A lone arginine stands out on this target site, among mostly small, nonpolar side chains and a couple of lysines. The target is a DUF2190 domain-containing protein from Mycobacteriales, and the binder is a helical minibinder of 91 residues.

Target sequence: MSNPTFVQGPVTCKVNAEKIEKYRLVKLTSDGIEYAGADAPVFGAVTEAGAKPVEREPGDLRVGLPDVLAVHTAPSVVPVACDAPESVKAGAPVYAAAEGKVSNDGSVVVGVALRDGAEGDATVRVRLLAPVAK

Starting binder: SSKLANRISTLISALRKAAKEGSPEAQKEAAKLIDEIIDLIAELAPSPAERERVRSYSRAIARQLMSAGEMELIISFLEYLVKKLAAKHHH

Folding the sequences together gives this model.
Amino acid sequence: MSNPTFVQGPVTCKVNAEKIEKYRLVKLTSDGIEYAGADAPVFGAVTEAGAKPVEREPGDLRVGLPDVLAVHTAPSVVPVACDAPESVKAGAPVYAAAEGKVSNDGSVVVGVALRDGAEGDATVRVRLLAPVAK
Amino acid sequence: SSKLANRISTLISALRKAAKEGSPEAQKEAAKLIDEIIDLIAELAPSPAERERVRSYSRAIARQLMSAGEMELIISFLEYLVKKLAAKHHH
């Protein structure tokens, strides 16, 4: 398999967490990507799930998740997980939240929603921005 | 006030027109209009400190959206801000 390495494409990064769910915001550390927190800088978003390698498994042998993920950076449009999608309006800023999710309220803007969210949606569609402190 | 809201609405209409034209002169006018609209929206904020925060963070967002070519999203963002800040004045 080949990674997209074009300058305008996503950036391939090692996963430095037991699990990263798809459609989450991540930060980049020297050891790889982890969930961005509510106050942490956001490097980008993943659209696939991933996990750190499992060679050290004291009882968990189930693998199938990649240990390298493509990370979509600003100004990409990506779906991002949101717990209250119905409170998100088109044009509204969205904020960093726990576990790499976004929220309609917070302290660090990470993007702007392209569409109204609806109850039952798993994600909201976001134009990613370089983080803006409120 | 209704006078401020009317002025903001007038400038947003001018912004839509400039965005649709797309010429270099219209793009320069759009950038000026965005800054003027943000300044007026910030006047809806409840305190001088909040006014400066709204102005600063709104300009940062709008500039990134402009660099991304998202003029319609800028307009939606400005309309969202007007609605949000007008609701805060309801109390």
């Amino acid at each position: 398999m080949s990674n997209p390495t074009f300058v305008q494409g996503p950036v391939t990064c090692k996963v430095n967490a037991e699990k990263i769910e798809k459609y989450r915001l991540v930060k980049l550390t020297s050891d790889g990507i982890e969930y961005a927190g509510a106050d942490a800088p956001v490097f980008g978003a993943v659209t696939e799930a991933g996990a750190k390698p499992v060679e050290r498994e004291p009882g968990d042998l189930r693998v199938g998740l990649p240990d390298v993920l493509a990370v979509h950076t600003a100004p990409s449009v990506v779906p991002v997980a949101c717990d209250a999608p119905e409170s998100v309006k088109a044009g509204a800023p969205v904020y960093a939240a726990a576990e790499g999710k976004v929220s309609n309220d917070g302290s660090v803007v990470v993007g702007v929603a392209l569409r109204d969210g609806a109850e039952g949606d798993a994600t909201v569609r976001v134009r990613l921005l370089a983080p803006v402190a409120k | 006030s209704s006078k401020l809201a009317n002025r903001i609405s007038t400038l947003i209409s001018a912004l839509r027109k400039a965005a649709k034209e797309g010429s270099p002169e219209a793009q320069k006018e759009a950038a000026k209009l965005i800054d003027e609209i943000i300044d007026l929206i910030a006047e809806l904020a409840p305190s001088p400190a909040e006014r400066e925060r709204v102005r600063s963070y709104s300009r940062a967002i709008a500039r990134q959206l402009m660099s991304a070519g998202e003029m319609e999203l800028i307009i939606s963002f400005l309309e969202y801000l007007v609605k949000k800040l007008a609701a805060k004045h309801h109390h």

The binder meets the site, including that arginine, R127, with helices 3 and 4 and the loop between them. All structures and outcomes here are computed, and none is confirmed by experiment. Each variant is made from, and compared with, the best design so far, called the incumbent.

Q: What does Y57V do in the binder's helix 3?

A: The modelled interaction gets stronger, and this variant becomes the incumbent. The tyrosine rests against target K134, whereas valine meets V132, which binder I61 stops touching. A compact nonpolar side chain may suit the target's valine better.

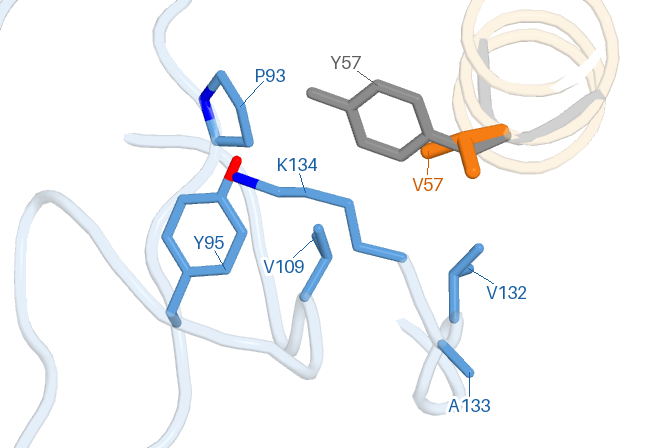
Y57V near target V132 and K134, with the old side chain gray, the new one orange and target residues blue. Throughout, dashed lines are the polar contacts of just the one model drawn; the text follows the consensus of the predictions, so the two can differ.

Q: How about A5V in helix 1 with A68I in helix 3?

A: Predicted affinity is higher, and both edits are kept. Position 5 has no lasting target contact either way. Isoleucine 68 keeps alanine's contact with target R127 and reaches P75, making added nonpolar packing the likelier, though untested, cause. Meanwhile binder V57 gains target K134, and binder L65 loses V112.

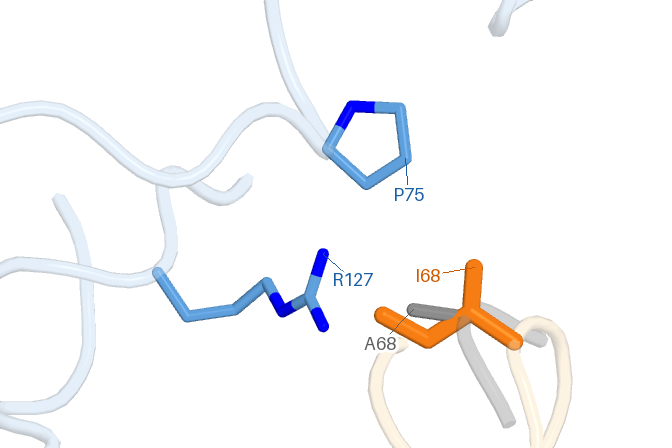
A68I beside target P75 and R127.

Q: What follows from V57W with F77S in helix 4?

A: The modelled interaction gets much weaker, so the incumbent stays. Tryptophan leaves target V132 for P93 and V109, retaining K134. Serine gives up phenylalanine's packing on P93 for a hydrogen bond to the G91 backbone. Either tryptophan's bulk or the missing phenyl ring could be responsible.

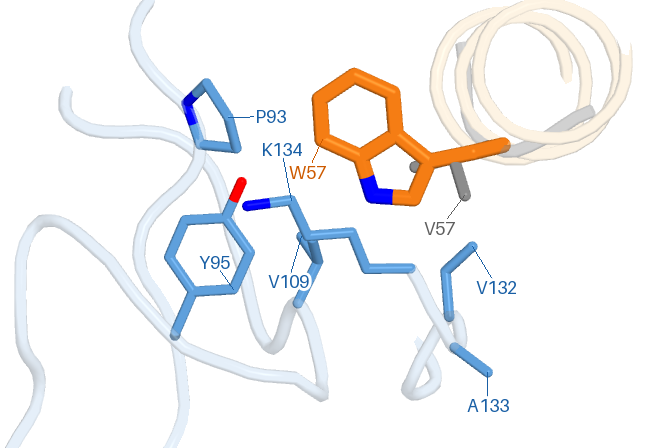
V57W among target P93, V109, V132 and K134.

Q: And if helix 3 takes Q64I and I68Y?

A: Predicted affinity is lower. Glutamine 64 lies against target L129 and A130 and hydrogen-bonds to the A130 backbone; isoleucine cannot make that bond and touches L129 and V132. Tyrosine 68 adds L129 and bonds to A130 itself, but binder V57 and A60 lose their contacts as I61 regains V132. The replacement bond apparently fails to offset this rearrangement.

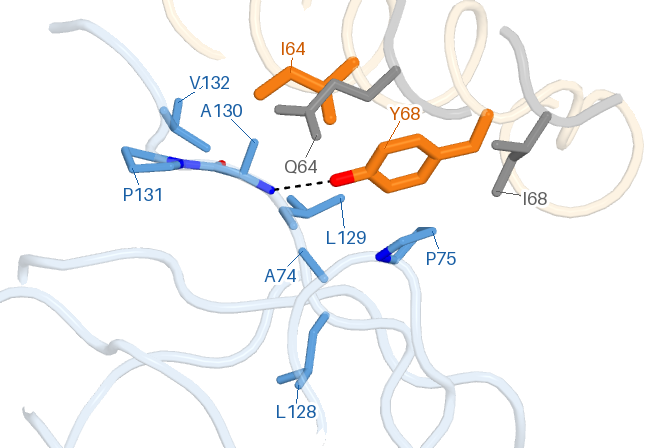
Q64I and I68Y near target P75, L129, A130 and V132.

Q: Do S58A in helix 3 and S76L in helix 4 matter?

A: The modelled interaction is about the same, and neither edit is kept. Position 58 makes no consistent target contact, and leucine 76, like serine, only grazes target A90 and G91.

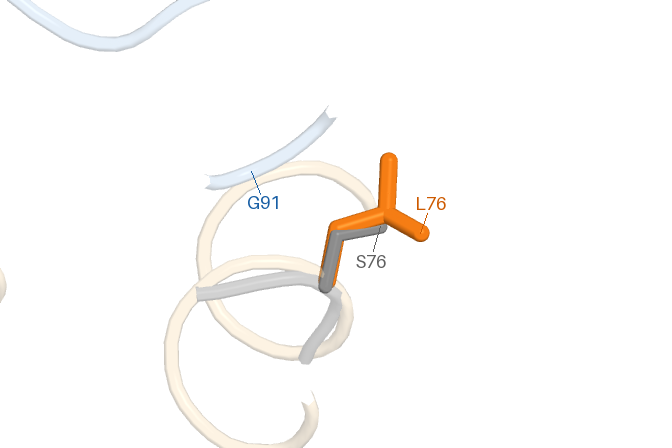
S76L beside target G91.

Q: What about L65Y in helix 3?

A: Predicted affinity hardly moves, so leucine stays. Tyrosine keeps leucine's contact with target L129, adds V112 and R127, and hydrogen-bonds to the backbone of both. However, binder V57 loses K134 and binder I61 loses V109, so gains and losses may cancel.

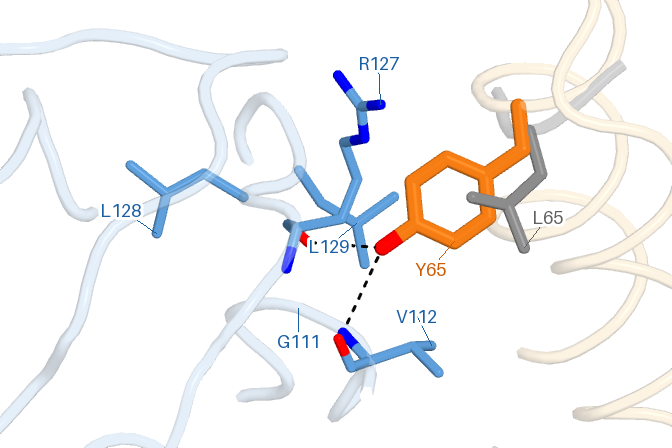
L65Y among target V112, R127 and L129.

Q: How do A60I and Q64K fare together in helix 3?

A: The modelled interaction gets weaker. Isoleucine 60 touches target V132 just as alanine does. Lysine 64 trades A130, hydrogen bond included, for V132, and binder I61 slips off L129. The lost bond is a plausible cause, though the edits are not separated.

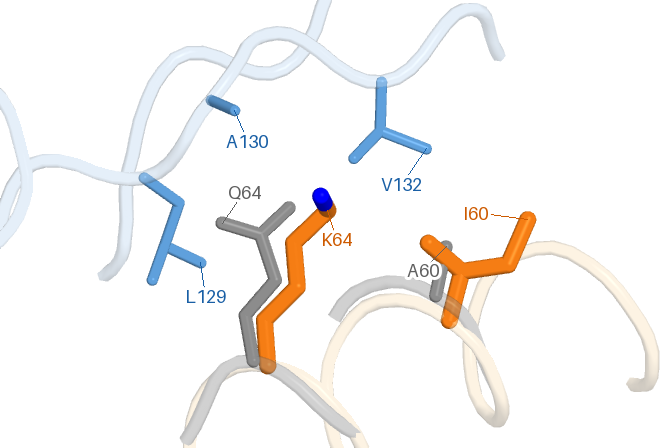
A60I and Q64K near target L129, A130 and V132.

Q: What happens with E70D in the loop and I74L in helix 4?

A: Predicted affinity is higher, and both edits enter the incumbent. Aspartate keeps glutamate's salt bridge to target R127 without packing against it, while position 74 has no regular target contact either way. Binder I61 and L65 both lose L129. These contacts do not explain the gain, although a shorter acid might pay less to hold still.

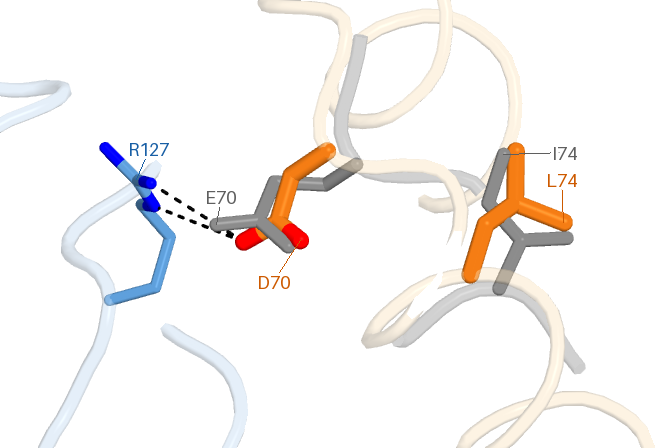
E70D and I74L, with target R127.

Q: Suppose Q64E is paired with L73A in helix 4?

A: The modelled interaction gets far weaker, and no reliable pose emerges. In the incumbent, leucine 73 nestles against target V112, L114 and R127, a patch alanine is probably too short to fill. Glutamate also lacks the amide hydrogens that glutamine can donate to a backbone carbonyl. Either loss could matter.

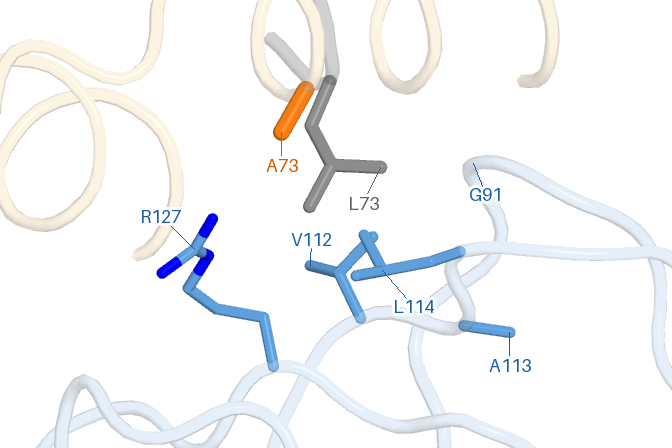
L73A facing target V112, L114 and R127.

Q: What comes of Q64N with F77Y?

A: Predicted affinity is lower. Asparagine keeps target L129 and the hydrogen bond to A130, but no longer packs against A130. Tyrosine 77 stays on P93, and binder L65 regains L129. Glutamine's length may count alongside its bond, or the added hydroxyl may sit poorly by proline.

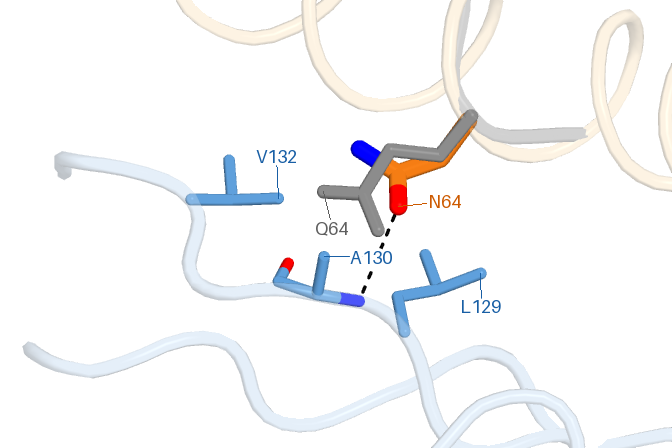
Q64N near target L129, A130 and V132.

Q: What does S76A do alone?

A: The modelled interaction is essentially unchanged, and serine stays. Both side chains merely brush target A90 and G91, so the hydroxyl seems dispensable.

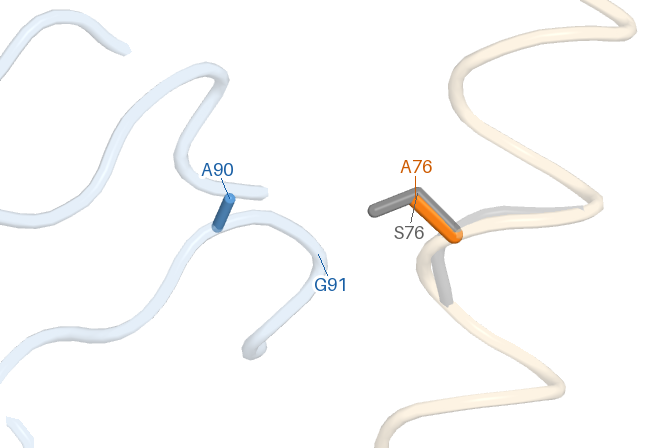
S76A beside target A90 and G91.

Q: And I68R with S76G?

A: Predicted affinity is much lower. Arginine 68 retains target P75 but loses R127, whose like charge may repel it. Glycine 76 only skims G91 and could loosen helix 4. Binder I61 recovers L129, evidently too little to compensate.

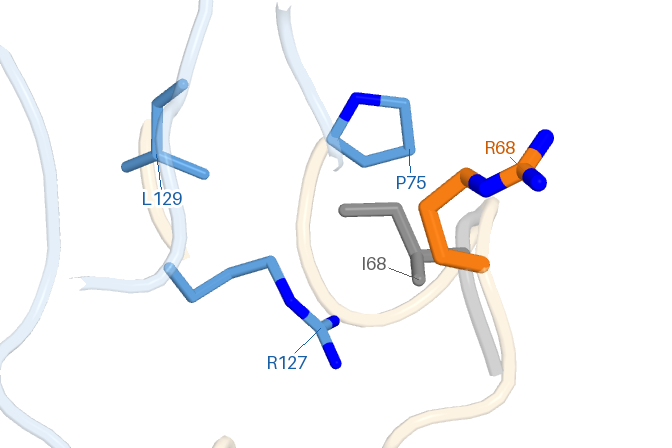
I68R near target P75, R127 and L129.

Q: Where does Q64W with F77S lead?

A: The modelled interaction weakens sharply. Tryptophan covers target L129 and A130 without the hydrogen bond, serine 77 leaves P93 for G91, and binder I61 loses V109. Both variants with F77S suffer heavily, which suggests that the ring matters, though each carries another edit.

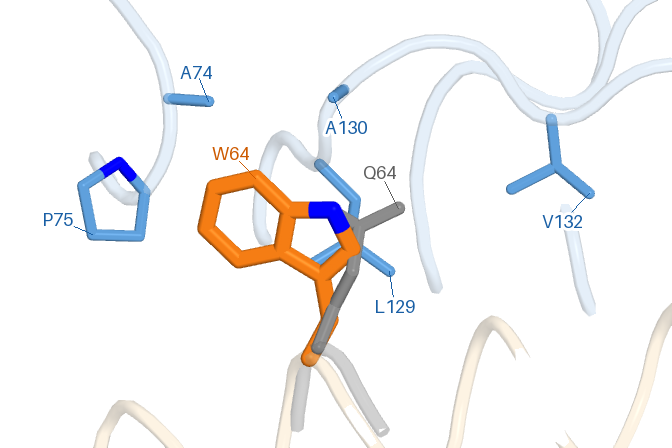
Q64W near target L129, A130 and V132.

Q: What if helix 4 takes S76A and Y80W?

A: Predicted affinity stays about level, and the incumbent stands. Tryptophan keeps tyrosine's contacts with target G91, A92 and P93 but drops K89, while alanine 76 just grazes G91. Since S76A alone is neutral, position 80 appears to tolerate the larger ring.

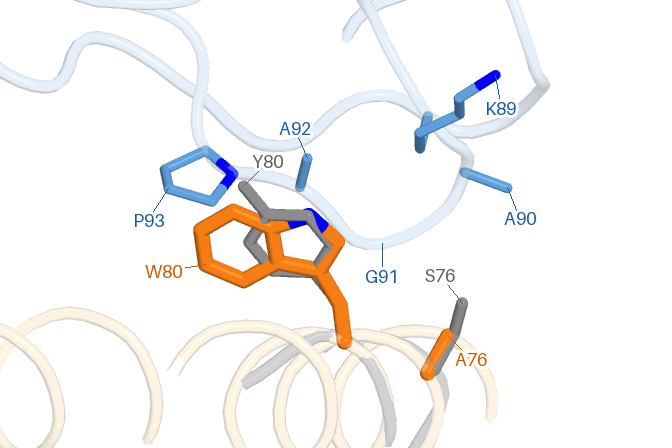
S76A and Y80W along target K89 to P93.

Q: How does A60V combine with Q64K?

A: The modelled interaction gets weaker. Valine 60 keeps alanine's contact with target V132, and lysine again abandons A130 and its hydrogen bond. The repeat casts suspicion on lysine, but both pairings also crowd position 60 with a branched side chain.

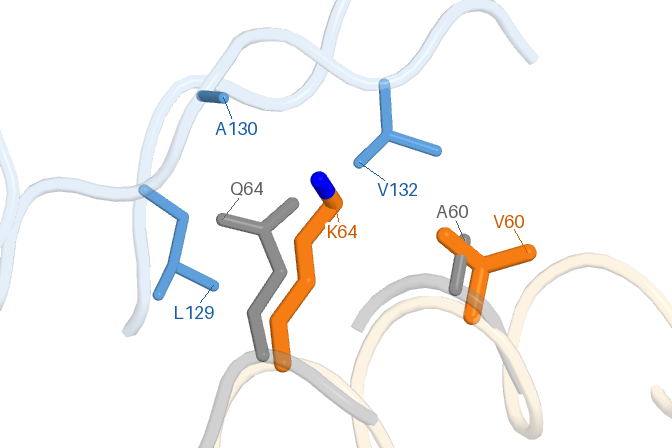
A60V and Q64K near target L129, A130 and V132.

Q: What is the effect of L73F with Y80F?

A: Predicted affinity is far lower. Phenylalanine 73 keeps leucine's partners and adds target A113, while phenylalanine 80 keeps all of tyrosine's. The contacts do not account for the drop; the rigid ring at 73 may fit awkwardly, or the hydroxyl at 80 may matter.

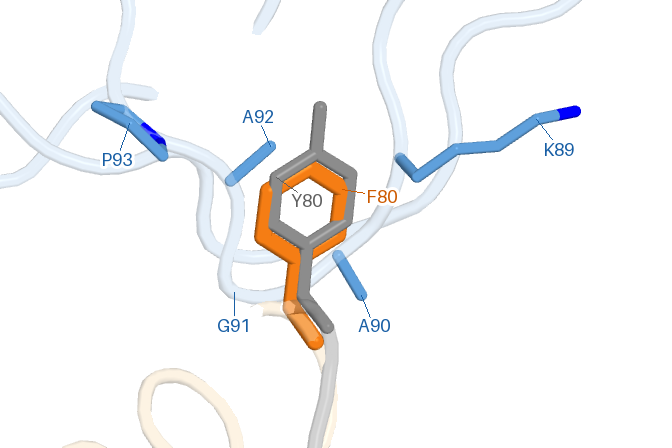
Y80F along target K89 to P93.

The best design overall carries A5V, Y57V, A68I, E70D and I74L. Its predicted affinity is far higher than the starting binder's, and its interface is confidently modelled.

Final binder: SSKLVNRISTLISALRKAAKEGSPEAQKEAAKLIDEIIDLIAELAPSPAERERVRSVSRAIARQLMSIGDMELLISFLEYLVKKLAAKHHH

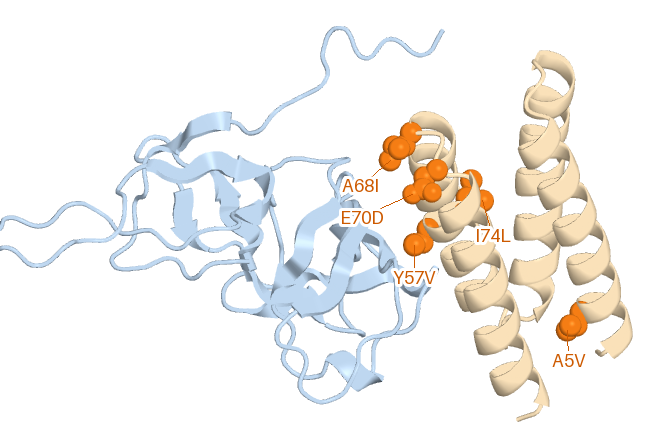
The final complex, with the target pale blue, the binder pale orange and side chains that differ from the start as orange spheres.

So what does this target want? The predictions favor compact nonpolar side chains on helix 3: valine at 57 and alanine at 60 against target V132, isoleucine at 61 against V109, and isoleucine at 68 against P75 and R127. They favor glutamine at 64, bonded to the A130 backbone, and aspartate at 70, paired with R127. On helix 4, they favor leucine at 73 against V112 and L114, phenylalanine at 77 on P93, and tyrosine or tryptophan at 80 along G91 to P93.

They argue against replacing binder Q64, resizing L73, stripping the ring from F77 or placing a positive charge at 68, although each warning rests on paired edits. Position 76 accepts serine, alanine or leucine, and extra contacts alone, as at 65, need not raise predicted affinity.